The starting design is a 124-residue nanobody, modelled against a helical surface of an HPt domain-containing protein from Candidatus Phycosocius bacilliformis. All structures and binding changes here are computed predictions, not laboratory measurements.

Target: MMRLDITKPDLSTLKSTYLSSLAVDQDRITGLLSELTYGLAEPRTYKELHRIAHAQAGNAATFGFERLGDAARTINQRLNQAHELSAELEAEVIAWLGELQQICRSYR

Starting nanobody: QVQLVESGGGLVQAGDSLRLACAASGITIEFFQMGWFRQAPGKEREYIARILPDGSGAYYADSVKGRYTISRDNAKNTAYLQMNSLKPEDTANYYCAAQAGVNSDTSPSAYYYWGQGTQVTVSS

Predicted structure:
């Protein structure tokens, strides 16, 4: 649907930029999901999670992914305030990362 | 919006078998440990079984070990509980639940997403 159409007038430059930037993170999102799911998270896991949450909090709603942007904003704020993931936050993070992964698969 | 929906409950006789299903939406269960709990009238919610996100390990409470089998079909986003050799004391409302990761904590508080339950009644 969308990747093949990045040159058409009905796609904004902002959407193309967003999808391209998300695609760059595709492998890392998959890695984060595995690391968090199987108890293999390291300090860099949380650093990268925070980076992605911060970027998505700033951008996703502008590109028509409002629910994902709202989730990213909430996650980013809680990561700013917390020194560790609660069980509740961890479940929300994994659910959110799973949705991002689906978007990457849909627009490749 | 995450939903877990149990089905397959009913009234059966002692010695019968039942298979419960838990259909999930709003999450991809591939990244969650799935569990089953039950609650008899007037009792606290009891852990029954849990299965790792990839299905590589399944674990059971002593009260059901050997009679129940938990399984998952990640492609259908569904978890299952096969219950054999049912006894009247298995009568309860059965709940599907999900927790992130591979946490071995079996308390209900370790599970974040919950279904509404399906009733299993075993007559003598």
């Amino acid at each position: 649907m969308m990747r093949l159409d990045i040159t058409k007038p009905d796609l904004s430059t902002l959407k193309s930029t967003y999808l391209s930037s998300l695609a760059v993170d595709q492998d890392r999102i998959t890695g984060l999901l595995s690391e968090l799911t199987y108890g293999l998270a390291e300090p860099r896991t949380y650093k990268e999670l925070h980076r992605i949450a911060h970027a998505q909090a700033g951008n996703a709603a502008t590109f028509g992914f409002e629910r994902l942007g709202d989730a990213a904003r909430t996650i980013n704020q809680r990561l700013n305030q917390a020194h560790e993931l609660s069980a509740e936050l961890e479940a929300e993070v994994i659910a959110w990362l799973g949705e991002l992964q689906q978007i990457c698969r849909s627009y490749r | 919006q995450v939903q877990l929906v149990e089905s397959g409950g009913g009234l059966v006789q002692a010695g019968d078998s039942l298979r419960l299903a838990c259909a999930a939406s709003g999450i991809t269960i591939e990244f969650f440990q799935m569990g089953w709990f039950r609650q008899a009238p007037g009792k606290e919610r009891e852990y029954i079984a849990r299965i790792l996100p990839d299905g590589s390990g399944a674990y059971y409470a002593d009260s059901v070990k050997g009679r129940y089998t938990i399984s998952r079909d990640n492609a259908k986003n569904t978890a299952y509980l096969q219950m054999n050799s049912l006894k009247p004391e298995d009568t309860a409302n059965y709940y599907c639940a999900a927790q992130a990761g591979v946490n071995s904590d079996t308390s209900p508080s370790a599970y974040y997403y919950w279904g509404q339950g399906t009733q299993v009644t075993v007559s003598s």

Numbering is sequential along each chain, rather than following an antibody scheme. In the nanobody's CDR1, F31 rests on target L33 and I94, and F32 on A91, I94 and A95. From CDR2, P53 meets target T37 and D54 meets Y38. In CDR3, A100 lies against target E90 and A91, while V102 touches Y38 and forms a backbone-to-backbone hydrogen bond with T37. The nanobody's Y112 and Y113 both reach target A91, and Y112 also hydrogen bonds to E88 and E92.

Each mutant is made from the running best and compared with it.

## D54Y

D54Y is expected to reduce affinity sharply. The original aspartate sits against target Y38, and a tyrosine might seem a natural stacking partner for that ring. Yet the mutant has no reliable bound pose, which suggests that CDR2 needs the small acidic residue or cannot house the larger one.

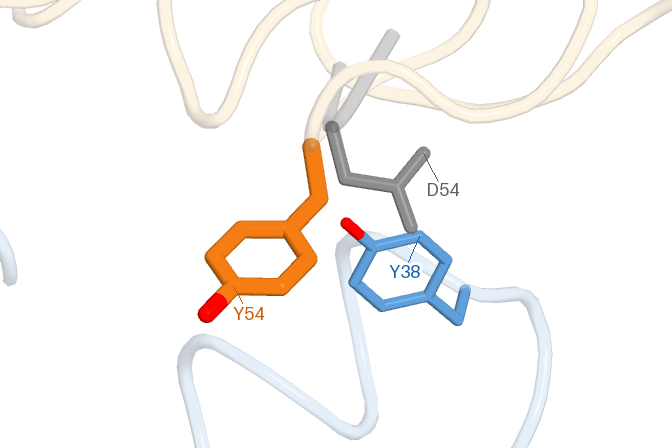
D54Y overlaid on the earlier pose near target Y38, with the old side chain in gray, the new one in orange and target residues in blue. These views use one predicted model apiece and draw its polar contacts as dashes; the description keeps to bonds found in a majority of the models.

## G26L

G26L is predicted to boost binding. The CDR1 glycine has no consistent target contact, whereas leucine grazes target R67, A95 and E99. Elsewhere, nanobody F31 picks up target Q101 and Y113 picks up A95, so the benefit may come partly from a better-seated interface. This mutant becomes the running best.

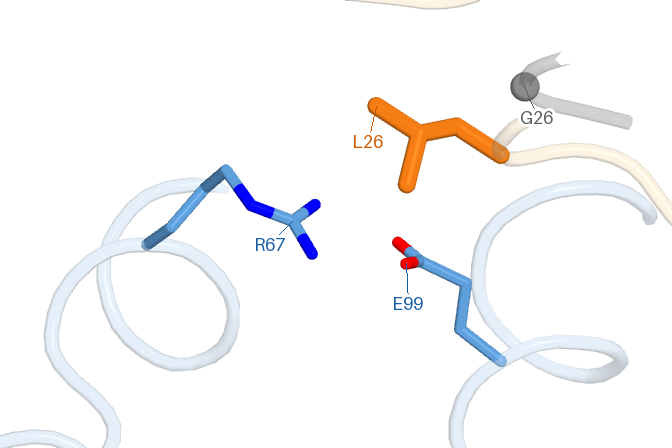
G26L with target R67 and E99.

## F32L

F32L is predicted to be very harmful. The phenylalanine covers a nonpolar patch made of target A91, I94 and A95, and with leucine the complex cannot be modelled with confidence. Hydrophobicity alone is apparently not enough: the small alanines may leave a space that takes a broad ring to fill.

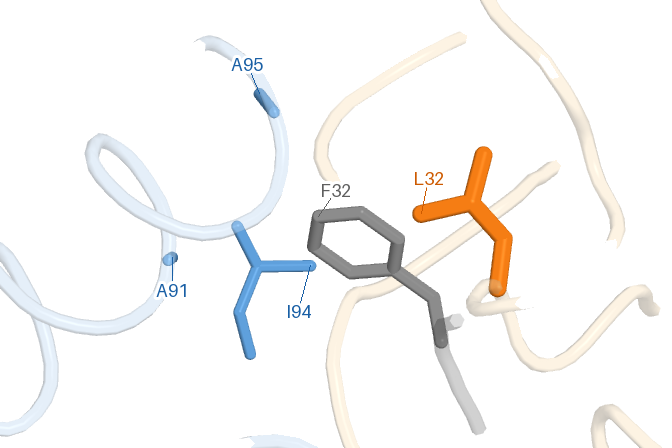
F32L with target A91, I94 and A95.

## T28I

T28I is predicted to be harmless, but no improvement. The CDR1 threonine hydrogen bonds to target Q102, while isoleucine lies against that residue and G98. Nanobody P53 gains contact with target Y38, but Y112 loses its packing on E92 and Y113 its packing on A95. The trades seem to cancel, and T28 stays.

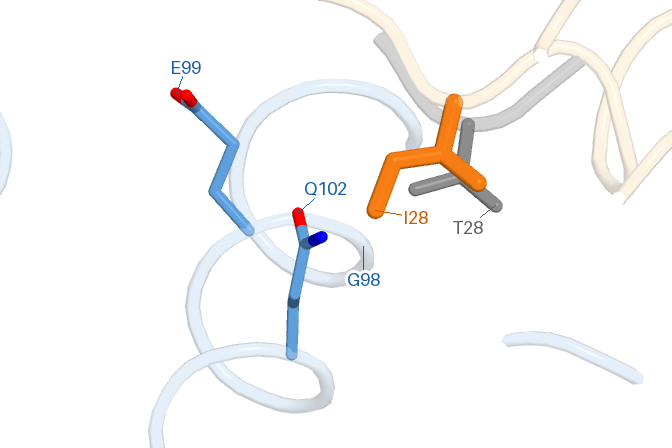
T28I with target G98, E99 and Q102.

## P53F

The prediction for P53F is diminished binding. Proline touches target T37, and phenylalanine reaches both T37 and Y38, but nanobody F31 loses hold of target Q101. Extra contact in one loop may thus come at the expense of another, and proline's rigidity could also help shape CDR2.

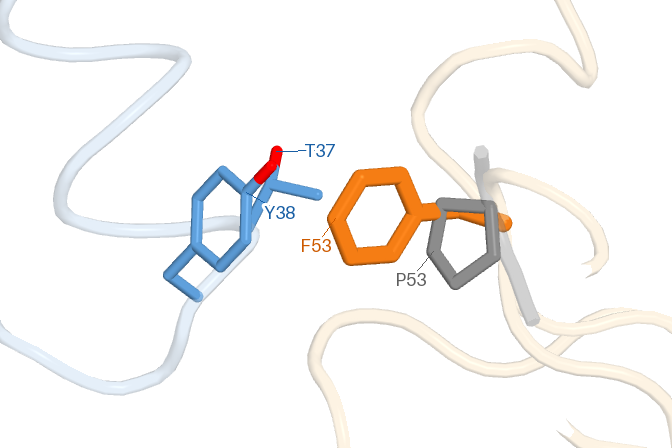
P53F with target T37 and Y38.

## V102Q

V102Q is expected to leave affinity about where it is. Valine and glutamine both rest against target Y38, so this CDR3 position seems able to take a longer, polar side chain. With no clear gain, the running best keeps valine.

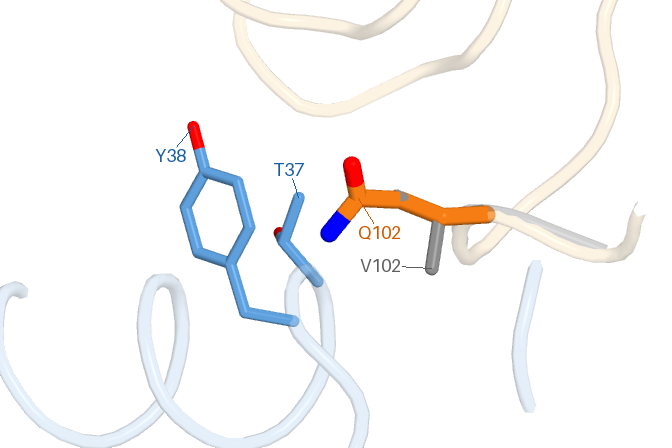
V102Q with target T37 and Y38.

## F31N

F31N is predicted to diminish binding greatly. In the running best, the ring lies against target L33 and Q101, and the asparagine mutant finds no dependable pose. A short polar amide is probably a poor way to cover the greasy side chain of L33.

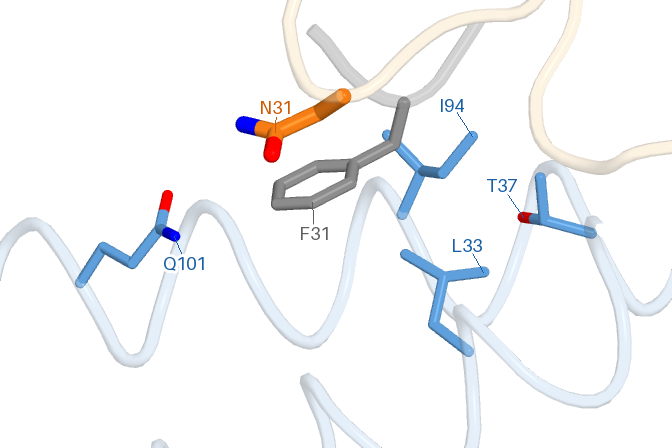
F31N with target L33, T37, I94 and Q101.

## F31R

A steep drop in affinity is expected for F31R. Arginine is long enough that it might reach target L33 and Q101 as phenylalanine does, but again no convincing complex emerges. Together, the two substitutions suggest that this site needs nonpolar bulk, and that length cannot stand in for it.

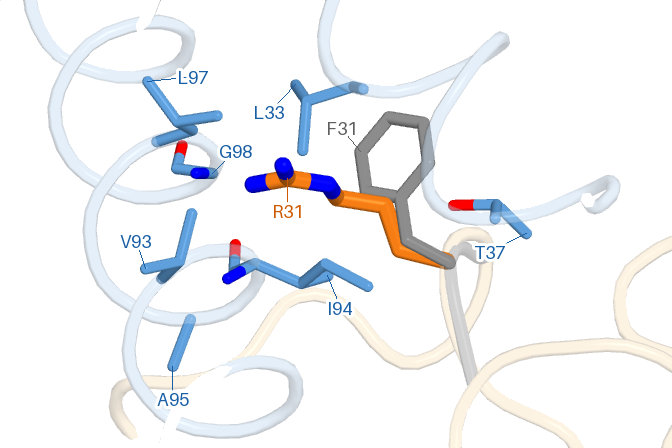
F31R overlaid on the earlier pose, among target residues including L33, I94 and L97.

## I27K

I27K is predicted to do serious harm. The isoleucine makes no consistent target contact, and lysine only skims target Q102. Nanobody T28 gains contact with target G98, while Y113 loses A95. These small shifts hardly explain such a large effect, though a charge may unsettle a spot where CDR1 needs a hydrophobic residue.

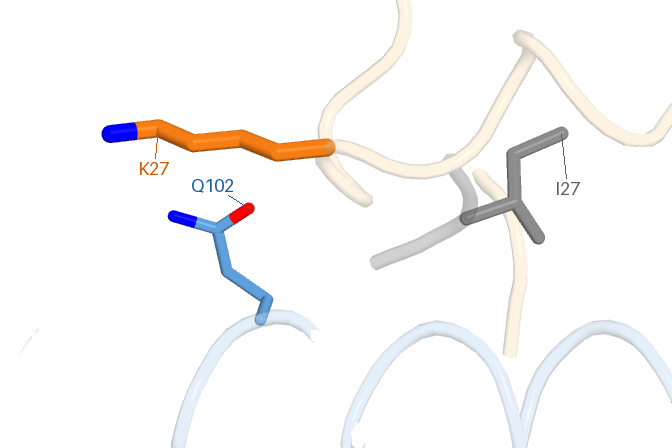
I27K near target Q102, with the old binder overlaid on the new pose.

## Y112R

Y112R is expected to reduce affinity substantially. Tyrosine hydrogen bonds to target E88 and E92 and packs against both, as well as A91. Arginine looks like a good match for those acids, yet it keeps only the packing with E92. Nanobody F32 also loses target A91, and A100 loses E90, suggesting that the ring helps seat the surrounding interface.

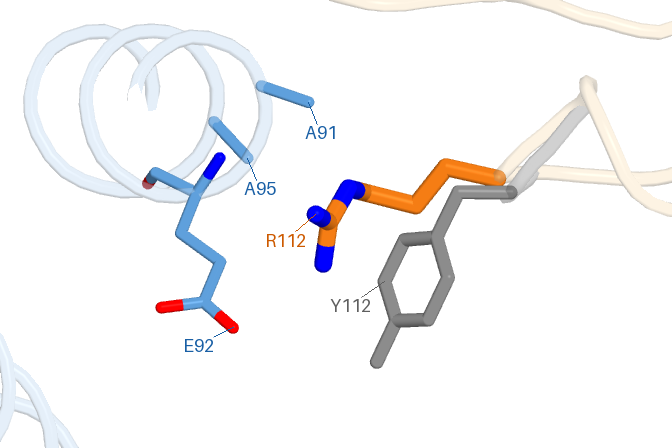
Y112R with target A91, E92 and A95, the old binder overlaid on the new pose.

## A100L

For A100L, binding is predicted to diminish severely. The alanine fits against target E90 and A91, and the leucine mutant has no trustworthy pose. CDR3 probably runs so close to the helix here that a larger side chain has nowhere to go.

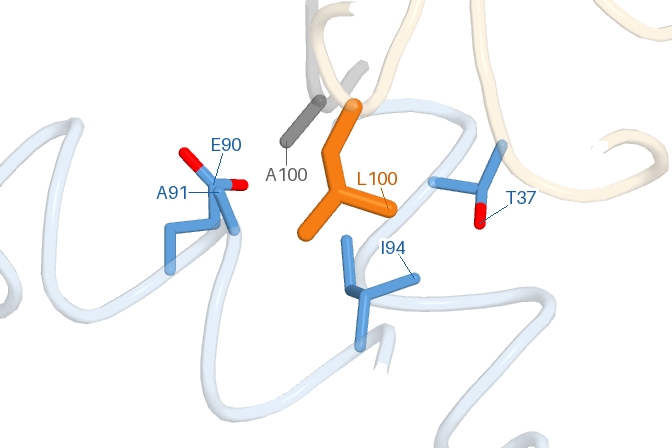
A100L overlaid on the earlier pose, with target T37, E90, A91 and I94.

## D54F

D54F is predicted to be highly harmful. The aspartate only brushes target Y38 in the running best, yet replacing it leaves the binding mode uncertain. Since phenylalanine fares like tyrosine, the earlier loss is unlikely to be due to the tyrosine hydroxyl.

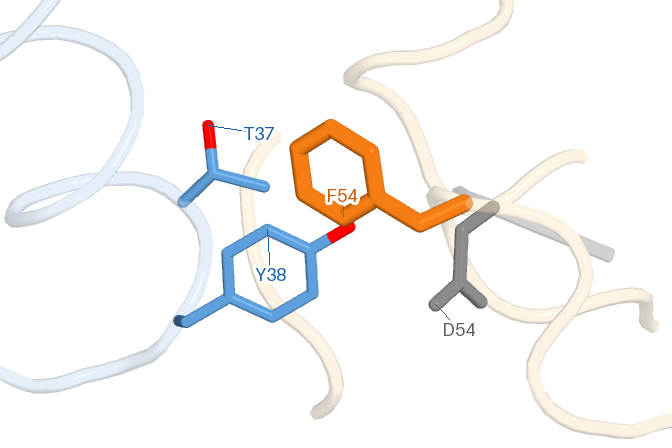
D54F overlaid on the earlier pose, with target T37 and Y38.

## I27L

I27L is expected to enhance affinity. Where isoleucine has no lasting contact, leucine settles against target A95. The two are the same size, so moving the branch point outward probably lets the side chain reach the helix while keeping the hydrophobic character that lysine lacks. L27 joins L26 in the running best.

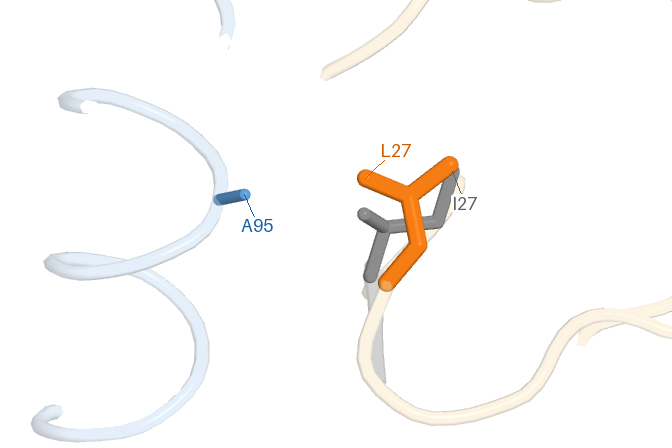
I27L with target A95.

## V102M

V102M is predicted to be helpful. Methionine has the same partner as valine, target Y38, so the contacts alone do not explain the gain. Its flexible, sulfur-containing side chain may fit the aromatic ring better, and the neutral result with glutamine suggests that length is not the whole story. M102 is carried into the running best.

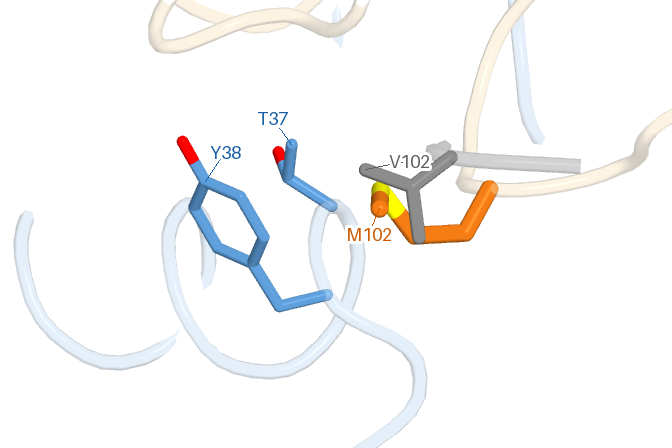
V102M with target T37 and Y38.

## D54V

D54V is predicted to diminish binding drastically. Aspartate's light touch on target Y38 gives way to no reliable pose at all. Valine is compact, so aromatic bulk cannot account for every loss here. All three replacements remove the carboxylate, which may support the loop's shape or keep this spot favorably exposed to water.

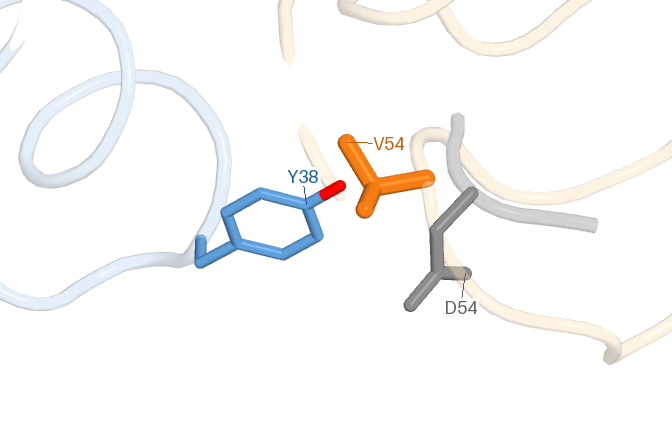
D54V overlaid on the earlier pose, near target Y38.

## Y112F

Little change in affinity is expected from Y112F. Phenylalanine gives up the hydrogen bonds to target E88 and E92 and the packing on E92, but stays against E88 and A91 and adds A87. Set beside the arginine mutant, this implies that the ring matters more than its hydroxyl. The running best retains tyrosine.

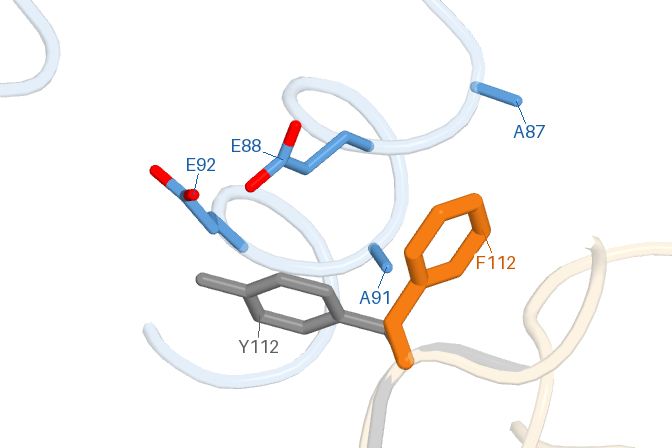
Y112F with target A87, E88, A91 and E92.

## Y113L

Y113L is predicted to be strongly harmful. The tyrosine spans target A91 and A95, and with leucine the nanobody's placement becomes uncertain. As at nanobody position 32, a flat ring seems to cover these alanines in a way that a branched side chain cannot.

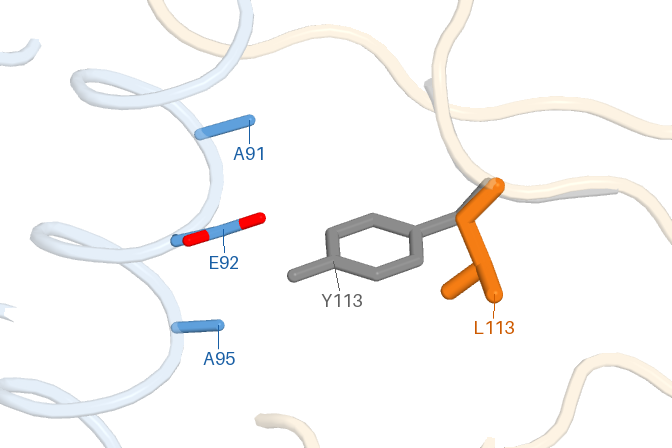
Y113L overlaid on the earlier pose, with target A91, E92 and A95.

## E30Y

E30Y is expected to reduce affinity by a wide margin. The CDR1 glutamate makes only glancing contact with target R105, yet the tyrosine mutant yields no credible pose. Lost attraction between opposite charges could contribute, but so light a contact leaves the cause unclear.

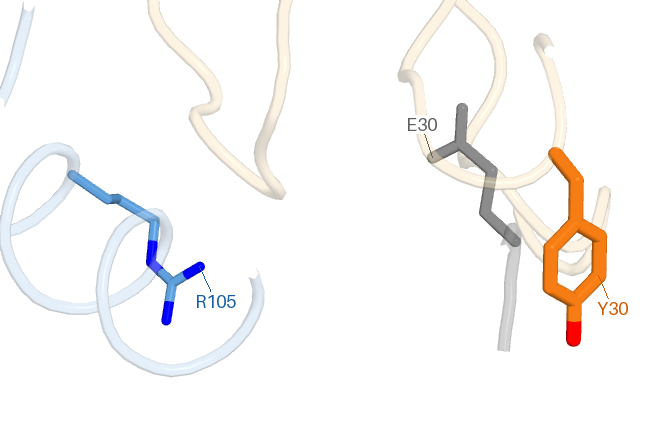
E30Y with target R105.

## The final design

The best design overall is G26L+I27L+V102M. It has a confidently modelled interface and is predicted to bind far better than the starting nanobody. Its L26 now rests on target R67, L27 on A95 and M102 on Y38.

Final nanobody: QVQLVESGGGLVQAGDSLRLACAASLLTIEFFQMGWFRQAPGKEREYIARILPDGSGAYYADSVKGRYTISRDNAKNTAYLQMNSLKPEDTANYYCAAQAGMNSDTSPSAYYYWGQGTQVTVSS

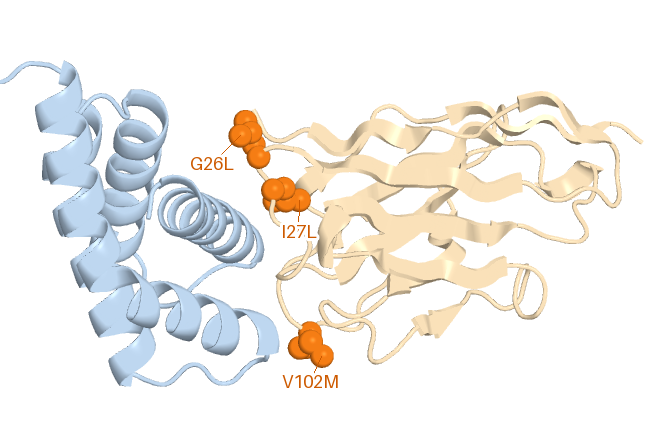
The whole final complex, with the target in pale blue, the nanobody in pale orange and the side chains that differ from the start as orange spheres.

## What this target wants

The predictions favor aromatic rings over the target's nonpolar surface around L33, A91, I94 and A95. Nanobody F31, F32, Y112 and Y113 carry this core, and phenylalanine serves about as well as tyrosine at 112. Between the loops and the target, they also favor keeping the small A100 and the rigid P53.

The predicted gains come from nonpolar side chains around that core: leucines at nanobody positions 26 and 27, and methionine at 102 against target Y38. Position 28 accepts either threonine or isoleucine.

The changes to avoid, by these predictions, are leucine in place of the rings at 32 and 113, polar or charged residues at 31, a positive charge at 27 or 112, and added bulk at 53 or 100. Nanobody D54 and E30 are best left acidic, since every replacement tried is predicted to be very costly, however little they touch the target.